# Substitutions in a minibinder against a staphylococcal DUF1002 protein

The target was a DUF1002 domain-containing protein from Staphylococcus.

Target sequence: MNLKNPPQYTNAAISAGVQNANIKIASIDQVTGEGALSGIFKSYEKNGNALNQNDINNAQEEMNQLATISEENKNQKGYSDEVLNHAVAKMKEEIASQKQDNKNLDNQQINNIVDKELKDSGLIKVLSDKQITVINNIMINVSNSEIMNQDPKSFEKQADSLKSSIKDKAGGLVDKAKSLDTQENRNFLQKIWDFIVNFFQWIYNSVMRLINF

Starting binder sequence: SGINVTILDPDEEEVLAILKNPDDDDETKKRKLLKALGVSEDYELVVEKEGPNGYYLVFMKIV

Here is the predicted structure of the unmutated complex.
């Protein structure tokens, strides 16, 4: 896993219940980010901040699963890590918001939140059904996490902070992808139009030859 | 507020030299690492790993 993507670490730390921390990383090792997360969680607890072990385990799994989705889509048009991490932060924020009103969100409500945010980000057109299912399962685990159930308001604030920190970069990438898609569609339609015009011109010329013979 | 993660891009040979110096005690090594990485003194070094071909270092400050 590549350590050059700060929002991935931030998303995982939020899921584990880490709050209000500045983290700086230097690495040339190709070891996965799990080692970095384990150290962050251990030090956070040493400073008197309790974390739940299931939340920690789910956060590490989330990071691994999102890293796999990132690798599988690294060359896909319309995909970027920034867009994915922004969408995931928005899902977490929305789940936390709804949990403040209804502690027992069911899986269909979670799936609807995921689907909406993937649609809004354009990722619904890029991700496979299998990858979307992985994200649904991640968010079900987030919804059932100890930190989410104990303090959904504080969880929401952390997710909102991450969302806002990547908003401009992620928004620009979505707009750029939409612009390229529109340009390719316009070029494709132009090629179809040119074919149609040339075909009818060929018919016209053929008819005129028959008349003049 | 929130969680903020920064990826540092130091001189890799300088960091390796600090990590591999047998003459430095732990406090001297930490001080040299903070200086080489431009990290302020109120950060705690929470992960220090050195492999044959690299390292990873994590500094954290709870705010």
């Amino acid at each position: 896993m590549n350590l050059k993507n700060p929002p991935q670490y931030t998303n995982a730390a939020i899921s584990a219940g880490v709050q209000n921390a500045n983290i700086k990383i230097a690495s040339i090792d190709q070891v996965t980010g799990e080692g970095a997360l384990s150290g962050i969680f251990k030090s956070y607890e040493k400073n008197g901040n309790a974390l739940n072990q299931n939340d920690i385990n789910n956060a590490q799994e989330e990071m691994n699963q999102l890293a796999t989705i990132s690798e599988e889509n690294k060359n896909q048009k319309g995909y970027s890590d920034e867009v994915l991490n922004h969408a995931v932060a928005k899902m977490k924020e929305e789940i936390a918001s709804q949990k403040q009103d209804n502690k027992n969100l069911d899986n269909q409500q979670i799936n609807n939140i995921v689907d909406k945010e993937l649609k809004d980000s354009g990722l619904i057109k890029v991700l496979s059904d299998k990858q979307i299912t992985v994200i649904n399962n991640i968010m079900i685990n987030v919804s059932n996490s100890e930190i989410m159930n104990q303090d959904p308001k504080s969880f929401e604030k952390q997710a909102d902070s991450l969302k806002s920190s990547i908003k401009d970069k992620a928004g620009g990438l979505v707009d750029k992808a939409k612009s390229l898609d529109t340009q390719e569609n316009r070029n494709f339609l132009q090629k179809i139009w040119d074919f149609i015009v040339n075909f009818f011109q060929w018919i016209y010329n053929s008819v005129m030859r028959l008349i003049n013979f | 507020s929130g969680i903020n993660v920064t990826i540092l891009d130091p001189d890799e040979e300088e960091v390796l030299a600090i990590l591999k110096n047998p003459d430095d005690d732990d406090e001297t090594k930490k001080r040299k690492l903070l200086k080489a990485l431009g990290v302020s003194e109120d950060y705690e070094l929470v992960v220090e790993k050195e492999g044959p071909n690299g390292y990873y270092l994590v500094f954290m400050k709870i705010v």

All structures were computed, and every effect on binding is a prediction rather than a measurement.

(1) G2N replaced a binder loop glycine whose backbone hydrogen-bonded to target N20 and A21. When it was introduced into the starting design, the initial baseline, predicted binding held steady. The asparagine lost those bonds and only grazed the target, suggesting that they contributed little. The baseline was kept.

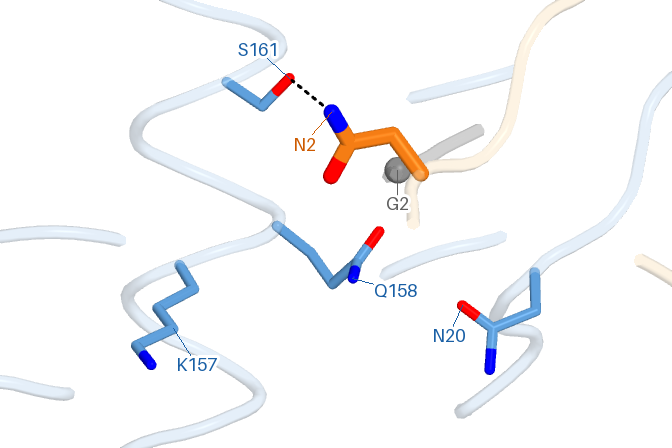
G2N beside target N20, K157, Q158 and S161, with the old side chain gray, the new one orange and target residues blue. Here and below, any dashes link polar atoms that lie close in one sampled model; the description keeps to bonds found in a majority of the models.

(2) I7F altered a residue in the binder's first strand that lay against target P6 and I25. Predicted binding was better than that of the baseline. The phenylalanine kept both contacts and also reached target K4, N5 and Y9, probably because its ring covered more of this partly nonpolar patch. This variant became the baseline.

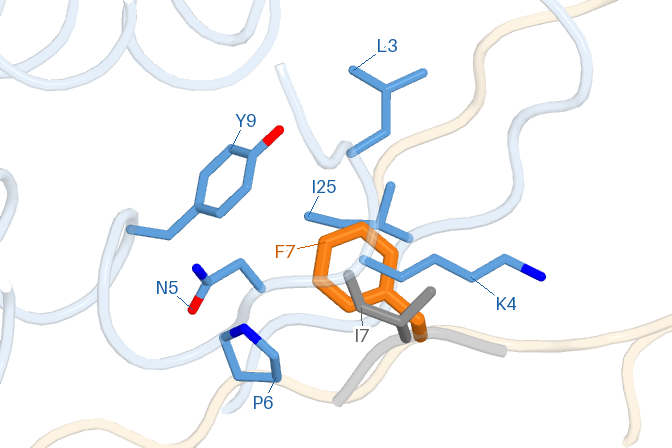
I7F with target L3, K4, N5, P6, Y9 and I25.

(3) S1D changed the binder's N-terminal residue, which had no stable target contact. The predicted outcome was essentially no change in affinity. The aspartate merely brushed target N20, apparently too peripheral to matter, and was not retained.

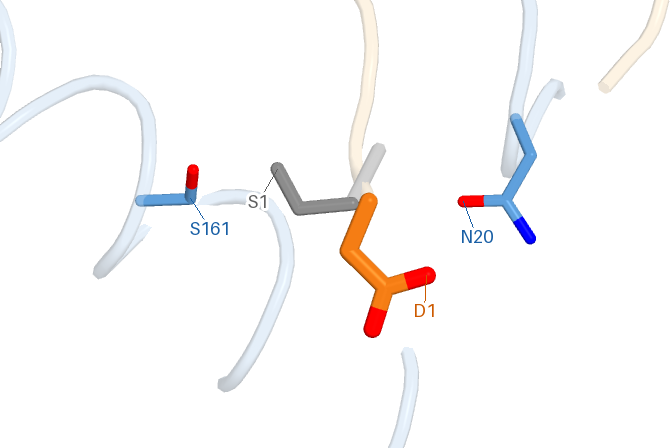
S1D with target N20 and S161.

(4) F7V exchanged the ring that contacted target K4, N5, P6, Y9 and I25 for a small branched side chain. With this substitution, modelled binding declined. Valine reached only target P6. Both aliphatic residues tried here thus fared worse than phenylalanine, suggesting that the patch rewarded broad coverage. Binder F7 stayed.

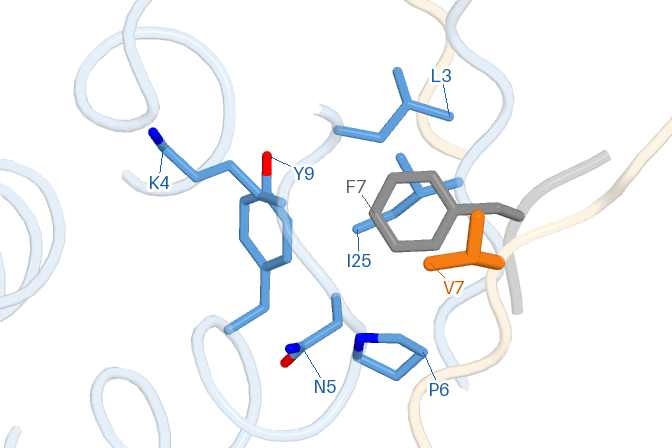
F7V with target L3, K4, N5, P6, Y9 and I25.

(5) L8W replaced a loop leucine that rested on target K24, I25 and A26 and shared a backbone hydrogen bond with I25. Computed binding was worse than that of the baseline. Tryptophan kept that bond and added another to target S27, but packed only against A26, while binder Y55 lost its packing with target A26 and S27. The bulky indole may have disturbed the local fit, and it was dropped.

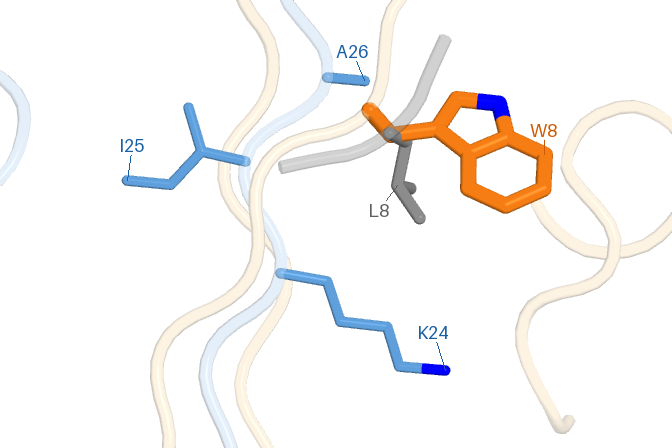
L8W with target K24, I25 and A26.

(6) E12Q neutralized a glutamate in the binder's first helix that touched target I28. The prediction was a loss of affinity. Glutamine still touched I28, but binder N4 lost its hydrogen bond to target N22, and binder P10 left target A26. Other contacts formed, so the structure offered no clear explanation. The glutamate was kept.

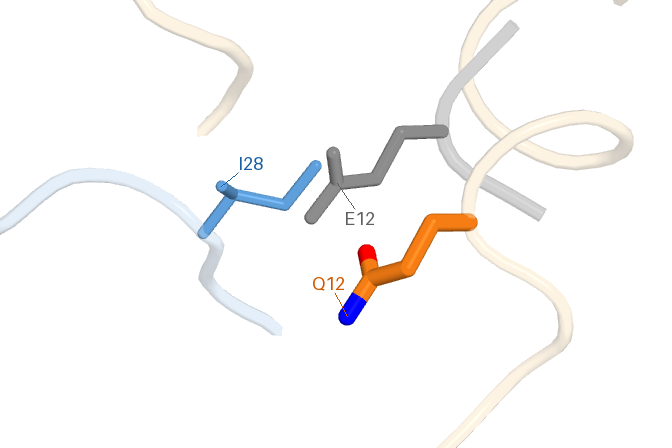
E12Q with target I28.

(7) G51Y placed a ring at a binder loop position with no persistent target contact. On its introduction, predicted binding stayed about level. Tyrosine met target D29 and V31, but binder P10 and Y56 lost contact with target A26 and G35, respectively, perhaps offsetting the gain. The baseline stood.

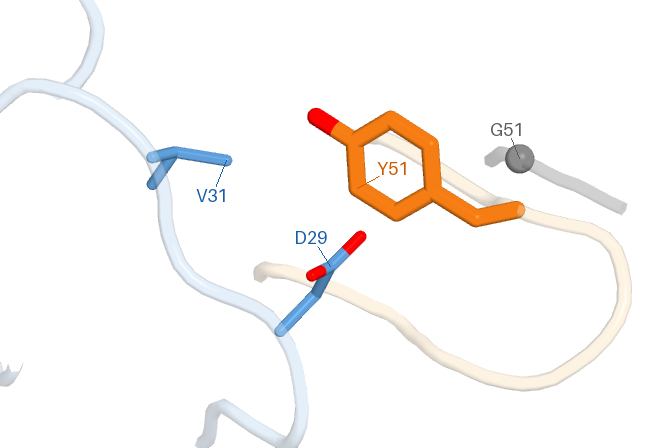
G51Y with target D29 and V31.

(8) E12D/M60R changed both the helix residue touching target I28 and a third-strand methionine nestled among target A21, I23, I40, S43 and Y44. Predicted binding was far worse than that of the baseline. The variant could not be placed reliably on the target and was discarded. Forcing a charge into the largely hydrophobic methionine site was a plausible cause, although neither substitution was tested alone.

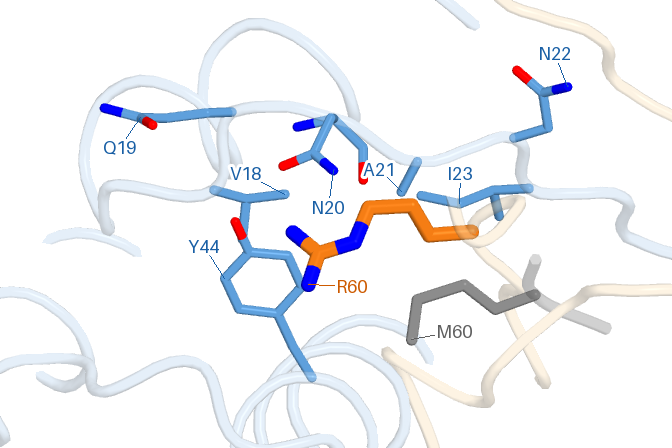
M60R, superposed on the earlier design's pose, with target V18, Q19, N20, A21, N22, I23 and Y44.

(9) V5T altered a first-strand valine in contact with target P6, Y9 and I23. A loss of affinity was predicted. Threonine held on to P6 and I23 but not Y9. Because the two side chains are similar in shape, the likely cost was a hydroxyl in nonpolar surroundings. Valine was retained.

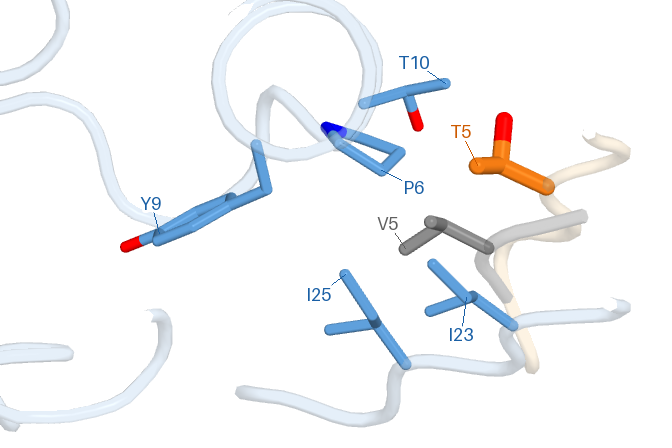
V5T with target P6, Y9, T10, I23 and I25.

(10) I62N replaced a third-strand isoleucine lying against target Y44 and N47. When it entered the baseline, computed binding held steady. Asparagine touched the same pair, and a salt bridge appeared between binder E44 and target K46 as some other contacts lapsed. The position seemed not to require a hydrophobic residue. The substitution was not carried forward.

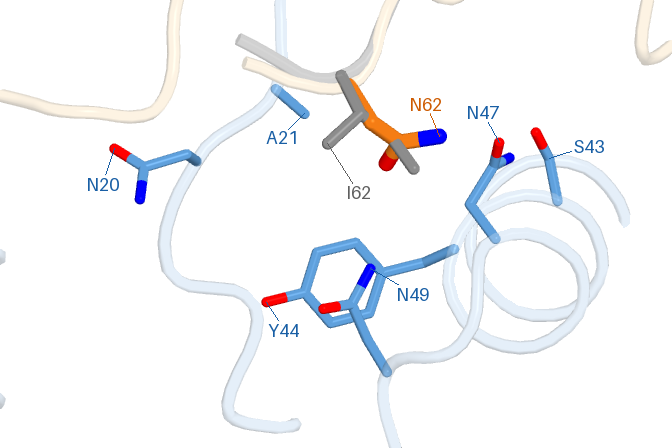
I62N with target N20, A21, S43, Y44, N47 and N49.

(11) V63E changed the binder's C-terminal valine, which contacted target N20 and A21. Expected binding was on par with that of the baseline. Glutamate traded that packing for a hydrogen bond to target N22, apparently an even exchange at the chain end. The baseline was unchanged.

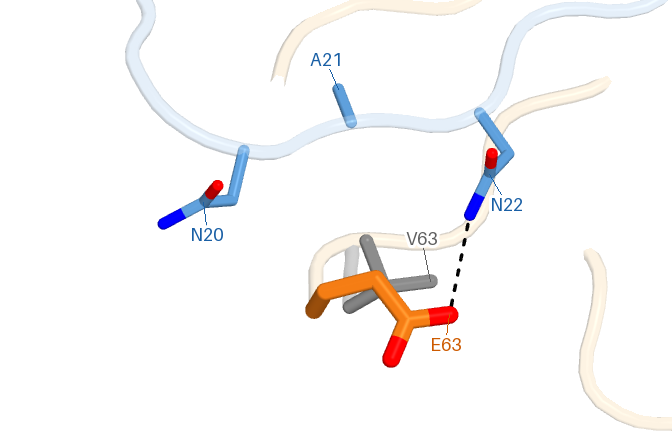
V63E with target N20, A21 and N22.

(12) L8R put a positive charge in place of the leucine resting on target K24, I25 and A26. The predicted outcome was no appreciable change in affinity. Arginine kept the backbone bond to I25 and lay against K24 despite their like charges. Its flexible aliphatic stem may have stood in for leucine better than a rigid indole could. Leucine remained in the baseline.

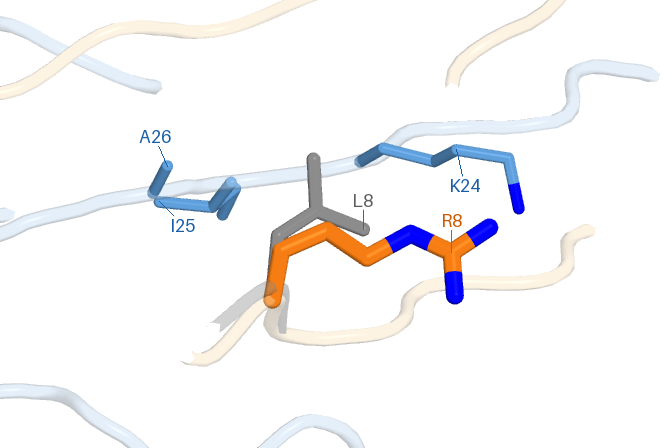
L8R with target K24, I25 and A26.

(13) E50F replaced a second-strand glutamate that made no lasting target contact. With this substitution, predicted binding improved. Phenylalanine settled against target Q30, binder P10 and V15 gained contact with target I28, and binder V46 reached target K42, although a few contacts were lost. The benefit may have come from both the ring and this repacking. The variant, now I7F/E50F, became the baseline.

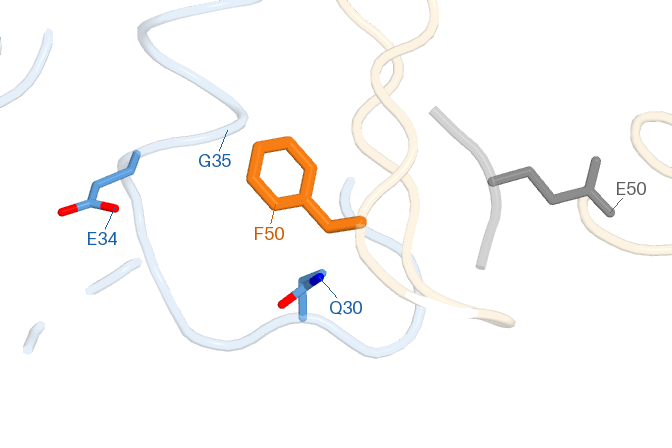
E50F with target Q30, E34 and G35, the previous binder superposed on the new pose.

(14) L57K/F59Y altered two third-strand residues that met target A26 and K24, respectively, through both packing and backbone hydrogen bonds. Modelled binding was far worse than that of the baseline. The backbone bonds survived, but both packing contacts vanished, and binder P10 left target A26 and I28. More polar side chains probably suited this surface poorly, though their separate effects were unresolved. Neither was kept.

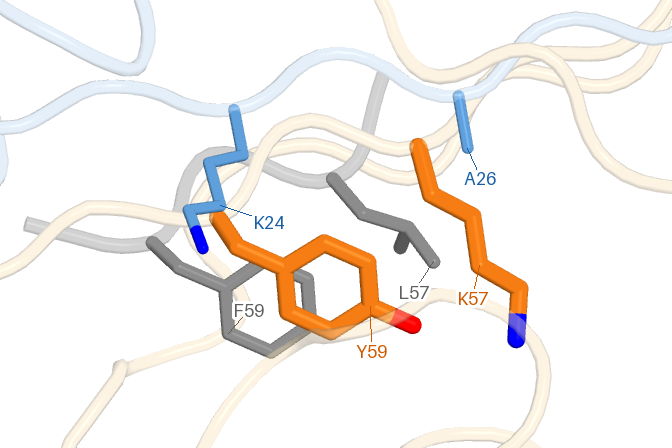
L57K/F59Y with target K24 and A26.

(15) I3E replaced a first-strand isoleucine surrounded by target T10, A13, I14, V18 and Q19. The prediction was a large loss of affinity. The binder shifted, the glutamate only skimmed target N22 and S161, and binder G2 and N4 lost their backbone bonds to target A21. The mostly hydrophobic pocket presumably could not accommodate a carboxylate. The variant was discarded.

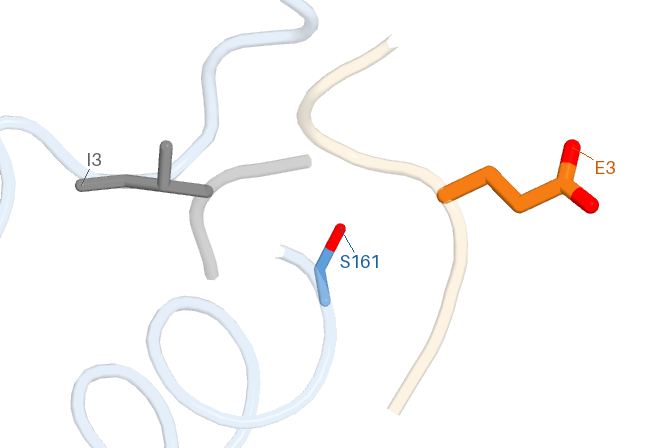
I3E with target S161, the previous binder superposed on the new pose.

(16) L8W was introduced into the I7F/E50F baseline, where the leucine still contacted target K24, I25 and A26. Predicted binding declined sharply. Tryptophan kept the backbone bond to I25 but packed only against K24, while binder P10 lost target I28 and binder F50 lost target Q30. As in variant 5, the indole appeared to unsettle nearby contacts, and it was dropped.

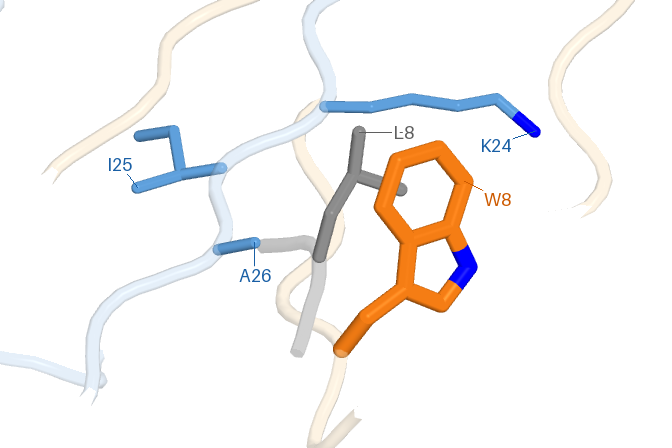
L8W in the I7F/E50F background, with target K24, I25 and A26.

(17) N4I changed a first-strand asparagine that touched target N22 and formed backbone hydrogen bonds with target A21 and I23. Computed binding was far worse than that of the baseline. Those bonds persisted, but the N22 contact disappeared, binder I3 lost target T10, and binder V5 lost target P6 and I23. Pairing of the two asparagines may have helped seat the strand, which isoleucine could not reproduce. Binder N4 stayed.

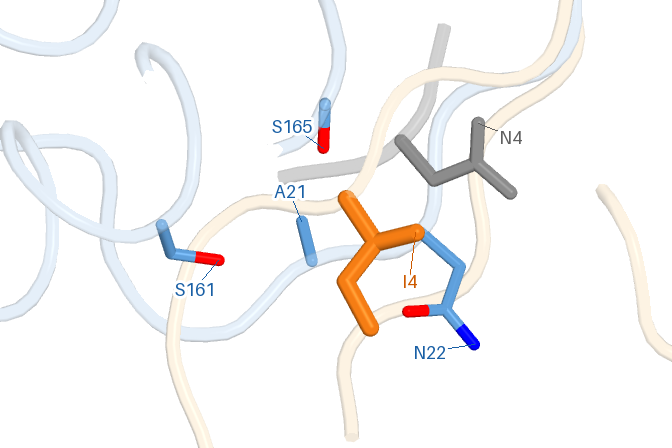
N4I with target A21, N22, S161 and S165.

(18) I3V/Y56D shortened the isoleucine among target T10, A13, I14, V18 and Q19, and replaced a third-strand tyrosine that contacted target L3, S27, T32, G35 and A36 and hydrogen-bonded to the T32 backbone. A gain of affinity was predicted. Valine kept all of its pocket contacts except A13. Aspartate hydrogen-bonded to target S27, T32 and the A36 backbone while staying against G35 and A36. A short carboxylate plausibly suited these hydroxyls and the start of a target helix, but neither substitution could be credited alone. Both were carried forward.

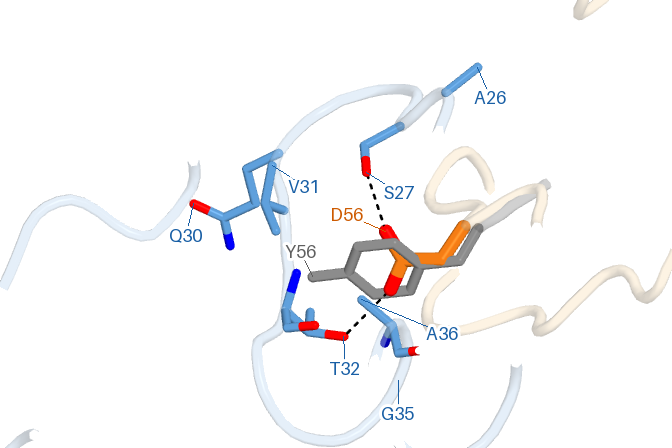
Y56D with target A26, S27, Q30, V31, T32, G35 and A36.

The best design overall was I3V/I7F/E50F/Y56D. Its interface was modelled with confidence, and its predicted binding was far better than that of the starting design.

Final binder sequence: SGVNVTFLDPDEEEVLAILKNPDDDDETKKRKLLKALGVSEDYELVVEKFGPNGYDLVFMKIV

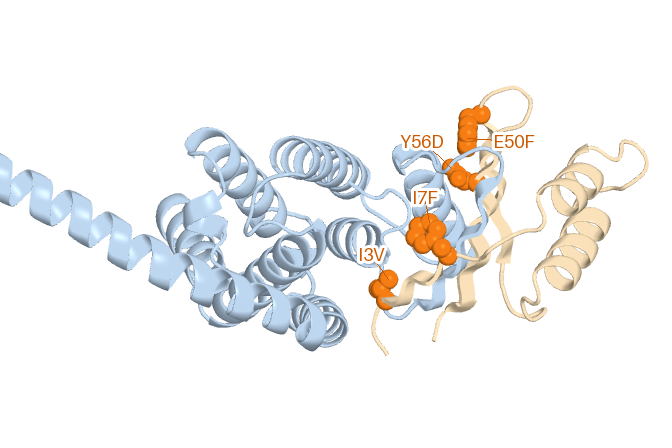
The final complex, with the target pale blue, the binder pale orange and side chains that differ from the start as orange spheres.

Taken together, the predictions favored a binder whose first and third strands hydrogen-bonded along the backbone of target A21 to I28. On the binder's first strand, they favored an aliphatic residue at position 3, asparagine at 4 beside target N22, valine at 5, and phenylalanine at 7 over target P6, Y9 and I25. Leucine at binder position 8, glutamate at 12 and phenylalanine at 50 also suited the models, although F50 had no clear target contact in the final complex. Evidence from paired substitutions pointed to a short hydrogen-bond acceptor at binder position 56, facing target S27 and T32, and to hydrophobic residues at 57, 59 and 60.

The predictions disfavored a carboxylate at binder position 3, isoleucine at 4, a hydroxyl at 5, a small side chain at 7, tryptophan at 8 and glutamine at 12, and probably added charge or polarity at 57, 59 or 60. The substitutions tried at binder positions 1, 2, 51, 62 and 63 made little predicted difference.